Engineer: The target is a stage 0 sporulation protein A homolog from Eubacterium, possibly just one domain, and the binder is a nanobody, numbered sequentially rather than by an antibody scheme.

Target sequence: MRLAFVDDDYGEIKKLTTMIDKELHGTVYSSCTKQLFSTGETFLSVWKPGMYDIVFLDIFMDQLTGVDVARQIRKTDASVKIIFCTTSNEFASESYCVDASFYLVKPFSQNMVHTMVQKLIKVDSRLSLFITLPNDRKLYLRDIIYGEYINHKIFIHTKSRNDISFRMSFGNFLELISPFSFLISCCKGIIVNLYEVINKENNCFILSDNSTIPISRRKIKEINNVYADFIFEKMKDKMLNDEAN

Starting nanobody: QVQLVESVGGLVQPGDSLRLSCAASGPNFNLYSMAWFRQVPGKEREFVSHIYIDGRTEYADSVEGRFTISRDSAKRTVYLQMNTLAPEDTAAYYCAAARGDWLGVDNPDIYDSWGQGTLVTVSS

Folding the sequences together gives this model.
């Protein structure tokens, strides 16, 4: 799980992260990374879609506000969790407009952080999901758009546009990803992340990068059933998230 | 991305001092926070020390007061001054770099660049 903190108050960030670490202790999320940015401008200068799982934004910053940063994020990444940090709750309507996941009022309390962590853990179990590549590099599964096998290599097209290649047989790659039902092979030598499908038409998947991936004729019925089950489970999870808010 | 090369380590006696250096090549050295890790064969890499971009420092409890991390931006080099060495300090020492500032600097996953390591042996 990859966290970013955009706040010029280092002392406040340290207090918050100490409380988060206490809540994550003994979970699969205890090894999360935490990057610091003192301004919205420095954050946006390096940020790319899919780079972080959760972004904590202080609202009151000098040049760009946390709301301004959130608007920029939402132009290209609709799924990243945005948490606002503020001295008051008067920005609740702005939080709704940018689809914020949570709203923290300073000074932070352990109980408030507990509630936030419980909602994040319950809602999106994919935040920690990764595979280990042959060079010990972690590939986070939510960053995968699709993969293809070409000439003894696996090529992964990512949301961050830092595409990855590594030497592996397609069969070994299928085994590596087999625990994850949202990673499927719809045609020879191709893996699709179903979370990155924006449309299914003409026996093709249309992906979030506008790639078109054909579904092999032999697999059409199977893939239709797998995709229907995925959509059903995704809608069920969304209903549970809305109840928790 | 920076490339990191550690100085040659050595064989020393208990109570001796040794200074390691790590030369960085590549762009933007001033945008990187730097660290030292060490590894004994058969064990996980252990955090030793970290220096932030602004020069603030952190140390593992086992080395605090004995070891000093420093950096020289003009030479693009990070140093580890090791005083009062004991046999328990015998390890391969690794220089590491992370772009920007991070919390939890003992987490090896924040570092995107690593040296190849240098062996320090403190005789028993």
């Amino acid at each position: 799980m990859r966290l970013a903190f955009v706040d010029d108050d280092y002392g406040e960030i340290k207090k918050l992260t100490t409380m988060i670490d206490k809540e994550l202790h003994g979970t699969v999320y205890s090894s999360c990374t935490k990057q610091l940015f003192s301004t919205g401008e420095t954050f946006l200068s390096v940020w790319k879609p899919g780079m972080y799982d959760i972004v904590f934004l202080d609202i009151f910053m000098d040049q760009l506000t946390g709301v301004d940063v959130a608007r920029q994020i939402r132009k290209t990444d609709a799924s990243v969790k945005i948490i606002f940090c503020t001295t008051s709750n008067e920005f609740a309507s702005e939080s709704y407009c940018v689809d914020a996941s949570f709203y923290l009022v300073k000074p932070f309390s352990q109980n408030m952080v507990h509630t936030m962590v419980q909602k994040l853990i319950k809602v999106d179990s994919r935040l920690s999901l990764f595979i280990t590549l042959p060079n010990d590099r972690k590939l986070y599964l939510r960053d995968i758009i699709y993969g293809e096998y070409i000439n003894h290599k696996i090529f992964i097209h990512t949301k961050s546009r830092n595409d990855i290649s590594f030497r592996m047989s397609f069969g070994n790659f299928l085994e590596l990803i087999s625990p994850f039902s949202f990673l499927i092979s719809c045609c020879k030598g191709i893996i699709v992340n179903l979370y990155e499908v924006i449309n299914k038409e003409n026996n093709c998947f249309i992906l979030s990068d506008n790639s078109t991936i054909p579904i092999s004729r032999r697999k059409i019925k199977e893939i239709n059933n797998v995709y229907a089950d995925f959509i059903f489970e995704k809608m069920k999870d969304k209903m549970l998230n809305d109840e928790a808010n | 991305q920076v490339q990191l090369v550690e100085s040659v380590g050595g064989l020393v006696q208990p109570g001796d001092s040794l200074r390691l250096s790590c030369a960085a090549s590549g762009p933007n050295f001033n945008l990187y926070s730097m660290a030292w890790f060490r590894q004994v064969p058969g064990k996980e890499r252990e955090f030793v020390s970290h220096i932030y971009i602004d020069g603030r420092t952190e140390y593992a409890d086992s080395v605090e007061g004995r070891f000093t991390i420093s950096r020289d931006s003009a030479k693009r080099t990070v140093y580890l001054q090791m005083n009062t060495l004991a046999p328990e300090d015998t390890a391969a020492y690794y220089c590491a770099a992370a772009r920007g500032d991070w919390l939890g600097v003992d987490n090896p996953d924040i570092y995107d660049s690593w040296g190849q390591g240098t062996l320090v042996t403190v005789s028993s």

Which site are we considering?

Analyst: A patch of the target that includes helical Tyr10, Ile13, Lys14, Thr17 and Val46, a strand from Thr33 to Phe37, and loop residues Asp8 and Ser38. All structures and outcomes here are computed predictions, untested by experiment. The starting nanobody has no reliable docking position.

Engineer: What happens with phenylalanine in place of Tyr52 and tryptophan in place of Arg56 in CDR2, plus histidine in place of Trp102 in CDR3?

Analyst: Predicted affinity decreases. Neither design docks convincingly, so contacts cannot say why.

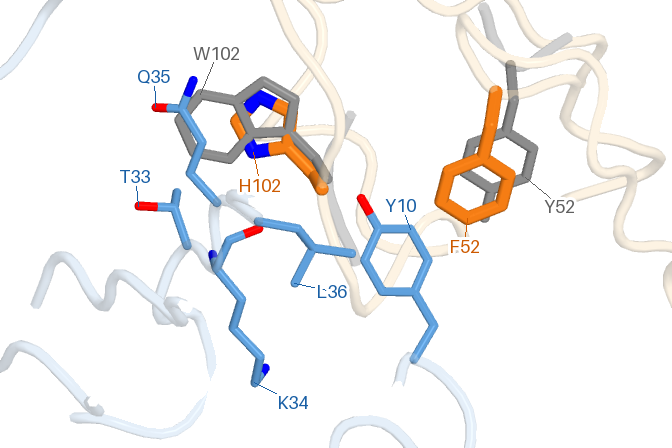
Histidine in place of Trp102 and phenylalanine in place of Tyr52 near target Tyr10 and Thr33 to Leu36, with old side chains gray, new ones orange and target residues blue. Only one of the repeated predictions is pictured each time, with dashes for its possible hydrogen bonds; the description keeps to bonds found in a majority of the models.

Engineer: And alanine in place of Asp54, in CDR2?

Analyst: Predicted affinity is about the same. Removing this negative charge leaves the placement uncertain.

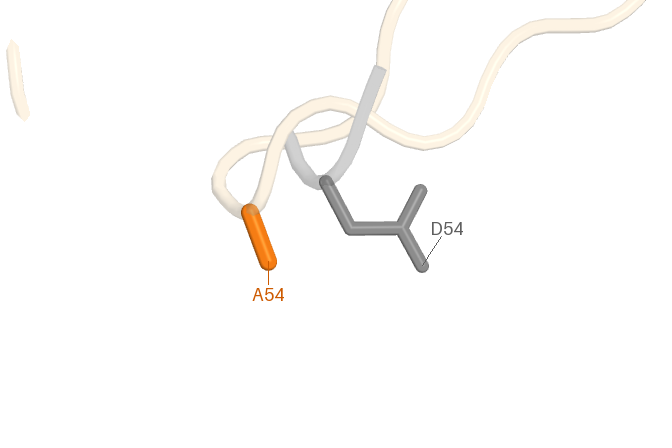
Alanine in place of Asp54, with no target residue near enough to draw.

Engineer: Isoleucine in place of Arg56?

Analyst: That is expected to reduce affinity. A branched hydrocarbon replaces a positive charge, with no dependable interface to interpret.

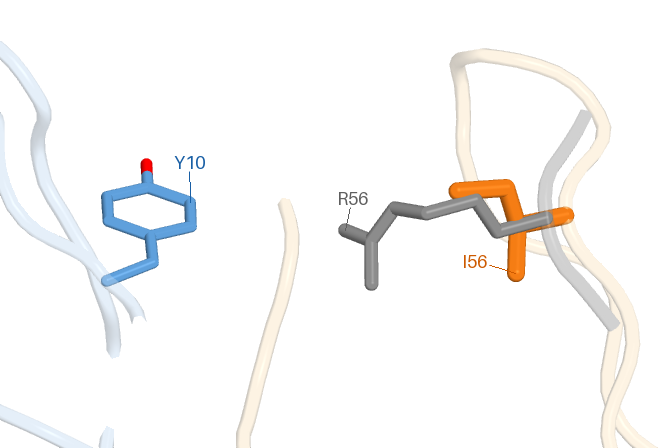
Isoleucine in place of Arg56, with target Tyr10.

Engineer: What about tyrosine in place of Arg56, aspartate in place of Glu58 and glutamate in place of Pro108, across CDR2 and CDR3?

Analyst: Predicted affinity decreases. These loops are more negative but still find no settled position.

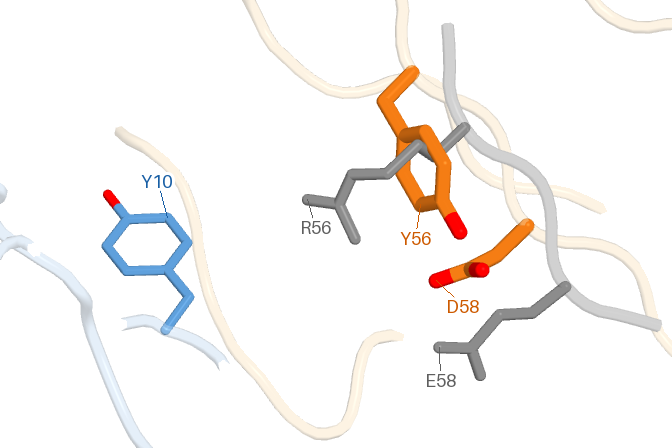
Tyrosine in place of Arg56 and aspartate in place of Glu58, with target Tyr10.

Engineer: Within CDR3, aspartate in place of Trp102, phenylalanine in place of Leu103 and tyrosine in place of Asp109?

Analyst: The variant is expected to reduce affinity, again without trustworthy contacts. The starting design remains the current lead.

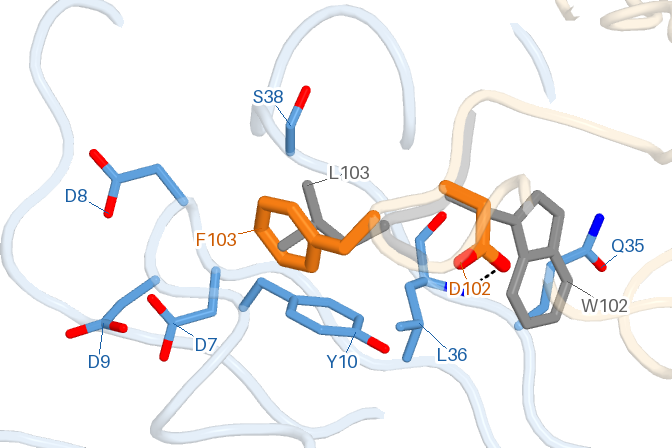
Phenylalanine in place of Leu103 and aspartate in place of Trp102 near target Asp7 to Tyr10 and Leu36, with the old binder overlaid on the new pose.

Engineer: Histidine in place of Trp102, alanine in place of Leu103 and glutamate in place of Gly104?

Analyst: Predicted affinity increases greatly, and this becomes the current lead. The nanobody now docks in a defined way, with His102 against target Gln35. Ala103 touches target Thr17, Lys34 and Leu36, and its backbone hydrogen-bonds to Lys14 and to the backbone of Lys34. Glu104 forms a salt bridge with that same Lys34, despite lying near the target's negative Asp21.

The nanobody's Asp101 also pairs backbone to backbone with target Leu36, so CDR3 lies along the strand. Smaller side chains at 102 and 103 may permit this close approach, but no single change can take the credit.

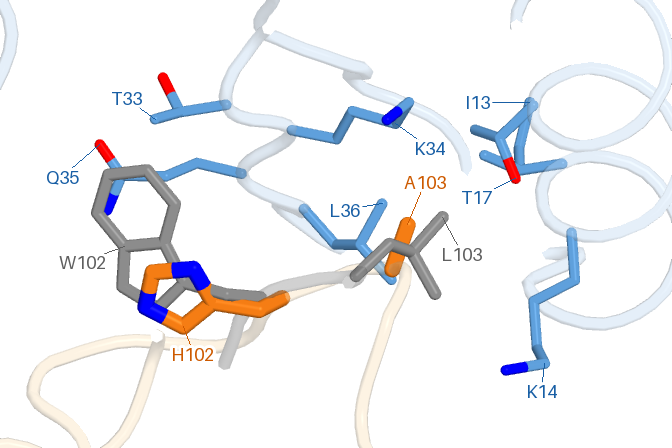
Alanine in place of Leu103 and histidine in place of Trp102, with target Lys14, Thr17 and Thr33 to Leu36.

Engineer: Now phenylalanine in place of Tyr52, tryptophan in place of Arg56 and, in CDR3, leucine in place of Gly100?

Analyst: Predicted affinity barely moves, so the current lead stays. Leu100 reaches the target's hydrophobic Phe37 and Val46, where glycine has no lasting contact. Both 52 and 56 still rest on target Tyr10, but Trp56 gives up arginine's salt bridge and hydrogen bond to target Asp8, and the nanobody's Glu58 stops packing against Lys14. Gains and losses may cancel.

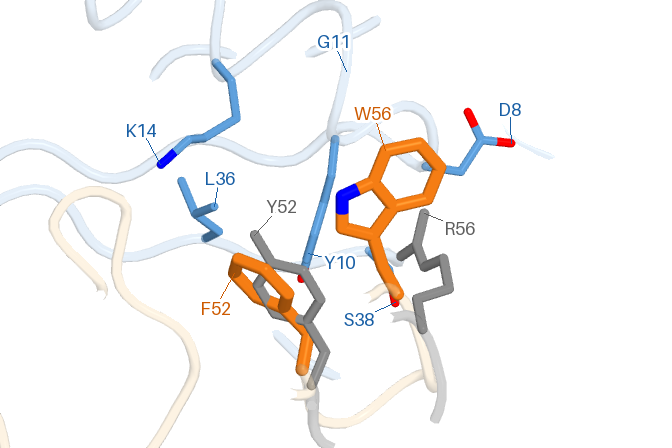
Tryptophan in place of Arg56 and phenylalanine in place of Tyr52, with target Asp8, Tyr10 and Leu36.

Engineer: Arginine in place of Tyr52, tyrosine in place of Asp101 and isoleucine in place of Ala103?

Analyst: This is expected to reduce affinity sharply. The defined docking disappears, including the contacts of Tyr52 and Asp101 with target Tyr10. Bulkier residues at 101 and 103 may obstruct the backbone pairing, though the arginine could also be responsible.

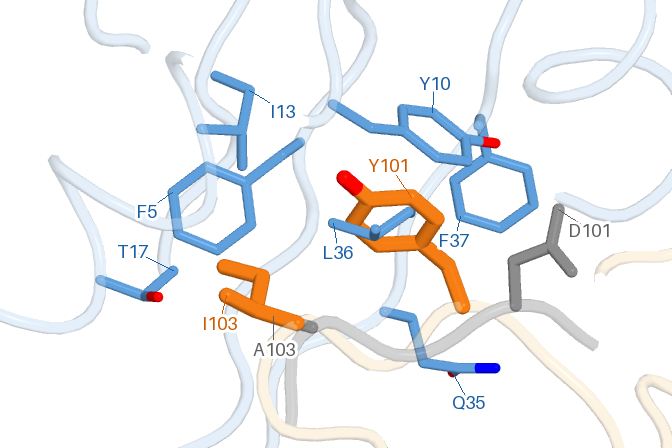
Isoleucine in place of Ala103 and tyrosine in place of Asp101, overlaid on the earlier design's pose near target Tyr10, Thr17 and Leu36.

Engineer: Methionine in place of Tyr52, serine in place of Arg56 and tyrosine in place of Val105?

Analyst: Predicted affinity decreases steeply, and the placement becomes unreliable. In the current lead, Val105 only grazes target Lys14, while Tyr52 and Arg56 both contact target Tyr10. Replacing that pair may remove important support.

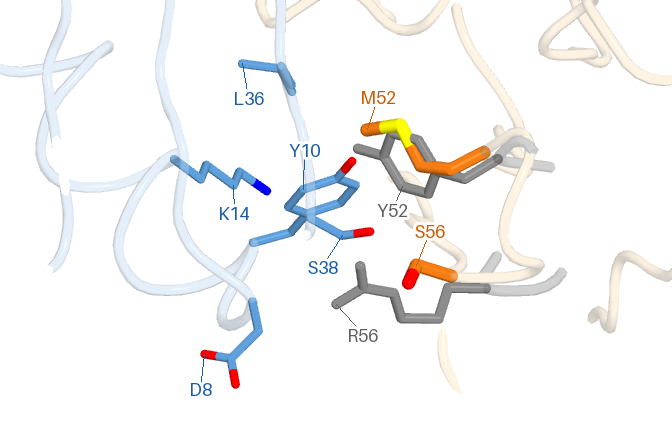
Serine in place of Arg56 and methionine in place of Tyr52, with target Asp8, Tyr10 and Lys14.

Engineer: Phenylalanine in place of Tyr52, asparagine in place of Arg99 and serine in place of Asp101?

Analyst: A large decrease in affinity is predicted, with no credible docking. Phe52 is tolerated in an earlier docked variant, so suspicion falls on CDR3. Arg99 just brushes target Gln35, whereas Asp101 engages Tyr10 and Leu36, but either might help shape the loop.

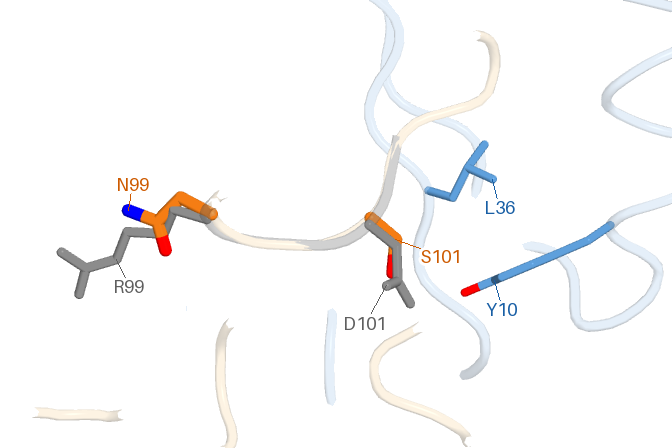
Serine in place of Asp101 and asparagine in place of Arg99, overlaid on the earlier design's pose near target Tyr10 and Leu36.

Engineer: Alanine in place of Asp54, tryptophan in place of Arg56 and leucine in place of Gly100?

Analyst: These changes are expected to enhance affinity, and all three carry into the current lead. Asp54 sits near the like-charged target Asp8; Ala54 removes that pairing and touches target Tyr10. Trp56 keeps contact with Tyr10, and Leu100 adds packing against target Gln35, Phe37 and Val46. Besides arginine's bonds to Asp8, some packing by the nanobody's Glu58, Ala103 and Glu104 is lost.

Plausibly, removing Asp54's charge matters once Arg56 no longer offsets it. The earlier variant with Trp56 and Leu100 also differs at 52, so that remains an inference.

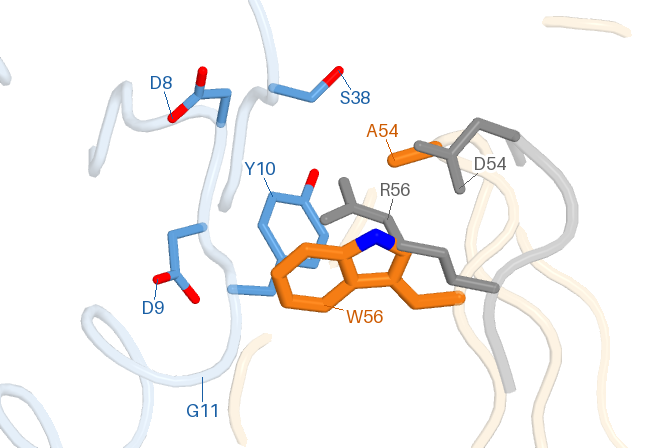
Tryptophan in place of Arg56 and alanine in place of Asp54, with target Asp8 to Gly11 and Ser38.

Engineer: Isoleucine in place of Tyr52, alone?

Analyst: Predicted affinity decreases markedly. Ile52 still touches target Tyr10. The nanobody's Ala54 and Asp101 lose hold of that tyrosine, while Glu58 gains a hydrogen bond to it and Glu104 packs against target Lys34. These exchanges do not clearly explain the drop; a branched side chain may fit less well than a flat ring.

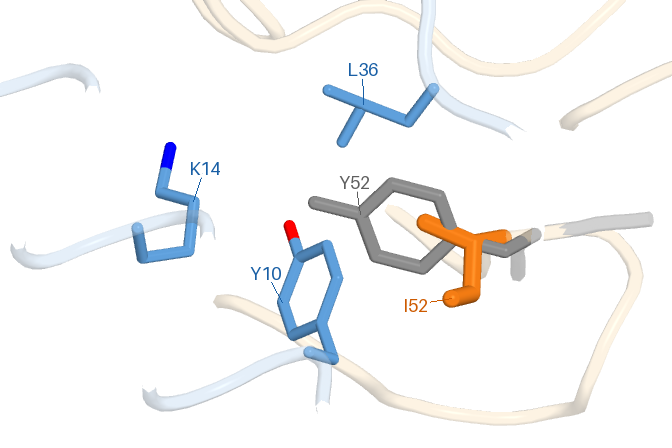
Isoleucine in place of Tyr52, with target Tyr10, Lys14 and Leu36.

Engineer: Arginine in place of Tyr52, asparagine in place of Trp56 and tyrosine in place of Ala103?

Analyst: Expect this to reduce affinity greatly. No stable placement survives. Both rings contacting target Tyr10 are gone, and a large ring at 103 may crowd the spot where alanine lies against target Thr17 and Lys34.

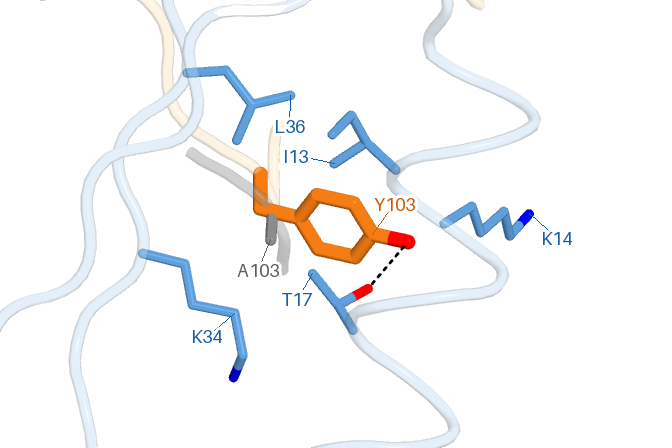
Tyrosine in place of Ala103, with target Lys14, Thr17, Lys34 and Leu36.

Engineer: Phenylalanine in place of Tyr52, alone?

Analyst: Predicted affinity increases, making this the current lead. Phe52 keeps target Tyr10 and adds Leu36, while the nanobody's Trp56 spreads onto target Ile13, Leu36 and Ser38. Dropping the hydroxyl may let both rings settle into this largely hydrophobic patch, although the same change brings no gain in its earlier combinations. Ala54 and Asp101 lose target Tyr10 here too, so those losses alone cannot explain the isoleucine result.

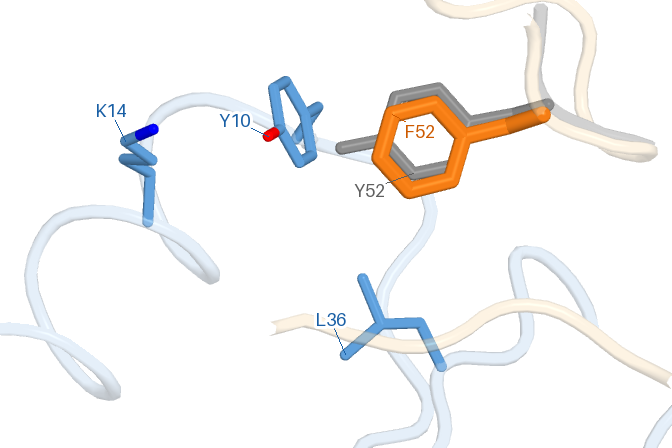
Phenylalanine in place of Tyr52, with target Tyr10, Lys14 and Leu36.

Engineer: Valine in place of Phe52, glutamine in place of Glu58 and asparagine in place of Glu104?

Analyst: The variant is expected to reduce affinity substantially. Val52 retains target Tyr10 but loses Leu36, and Trp56 loses its three added contacts. Gln58 trades a salt bridge with target Lys14 for a hydrogen bond and leaves Tyr10. Asn104 likewise trades the Lys34 salt bridge for hydrogen bonds to target Lys34 and Asp21. Although Ala103 touches target Thr17 again, the lost ring and charges probably count for more.

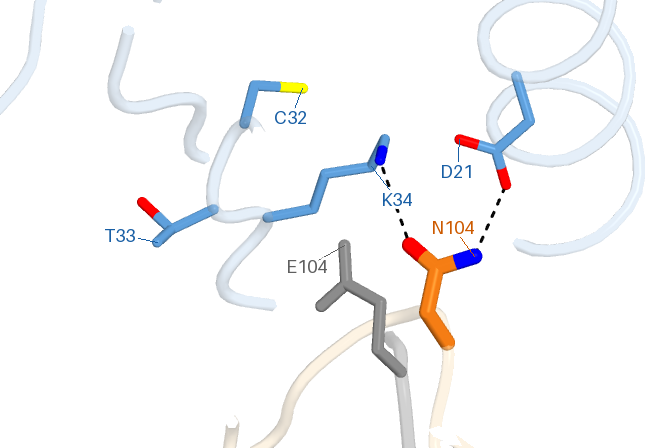
Asparagine in place of Glu104, with target Asp21 and Cys32 to Lys34.

Engineer: Which design comes out best?

Analyst: The one carrying Phe52, Ala54, Trp56, Leu100, His102, Ala103 and Glu104. Its interface is modelled with confidence, and its predicted affinity is far above the starting design's.

Final nanobody: QVQLVESVGGLVQPGDSLRLSCAASGPNFNLYSMAWFRQVPGKEREFVSHIFIAGWTEYADSVEGRFTISRDSAKRTVYLQMNTLAPEDTAAYYCAAARLDHAEVDNPDIYDSWGQGTLVTVSS

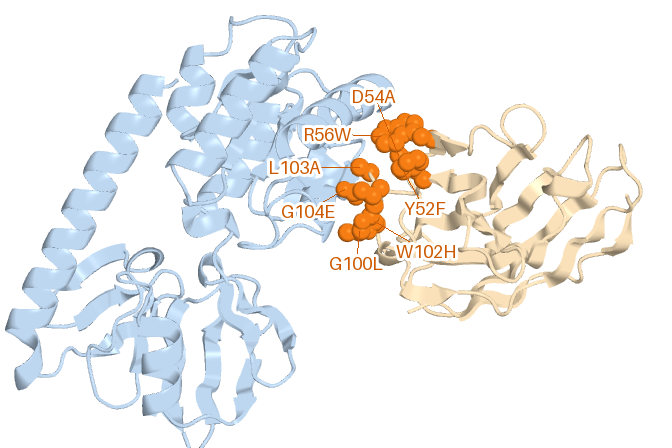
The whole final complex, with the target pale blue, the binder pale orange and side chains that differ from the start as orange spheres.

Engineer: What does this target want from a binder?

Analyst: The predictions favor a CDR3 whose backbone pairs with target Leu36 and Lys34, through Asp101 and a small Ala103. Alongside, hydrophobic Leu100 covers target Phe37 and Val46, and His102 meets Gln35. In CDR2, they favor aromatic rings at 52 and 56 against target Tyr10 and Leu36, with a small, uncharged residue at 54. Glutamates at 58 and 104 complement target Lys14 and Lys34.

The clearest thing to avoid is trading the ring at 52 for a branched side chain. Bulk at 103, replacing Asp101 and neutralizing the two glutamates also look unfavorable, though those changes appear only in combinations.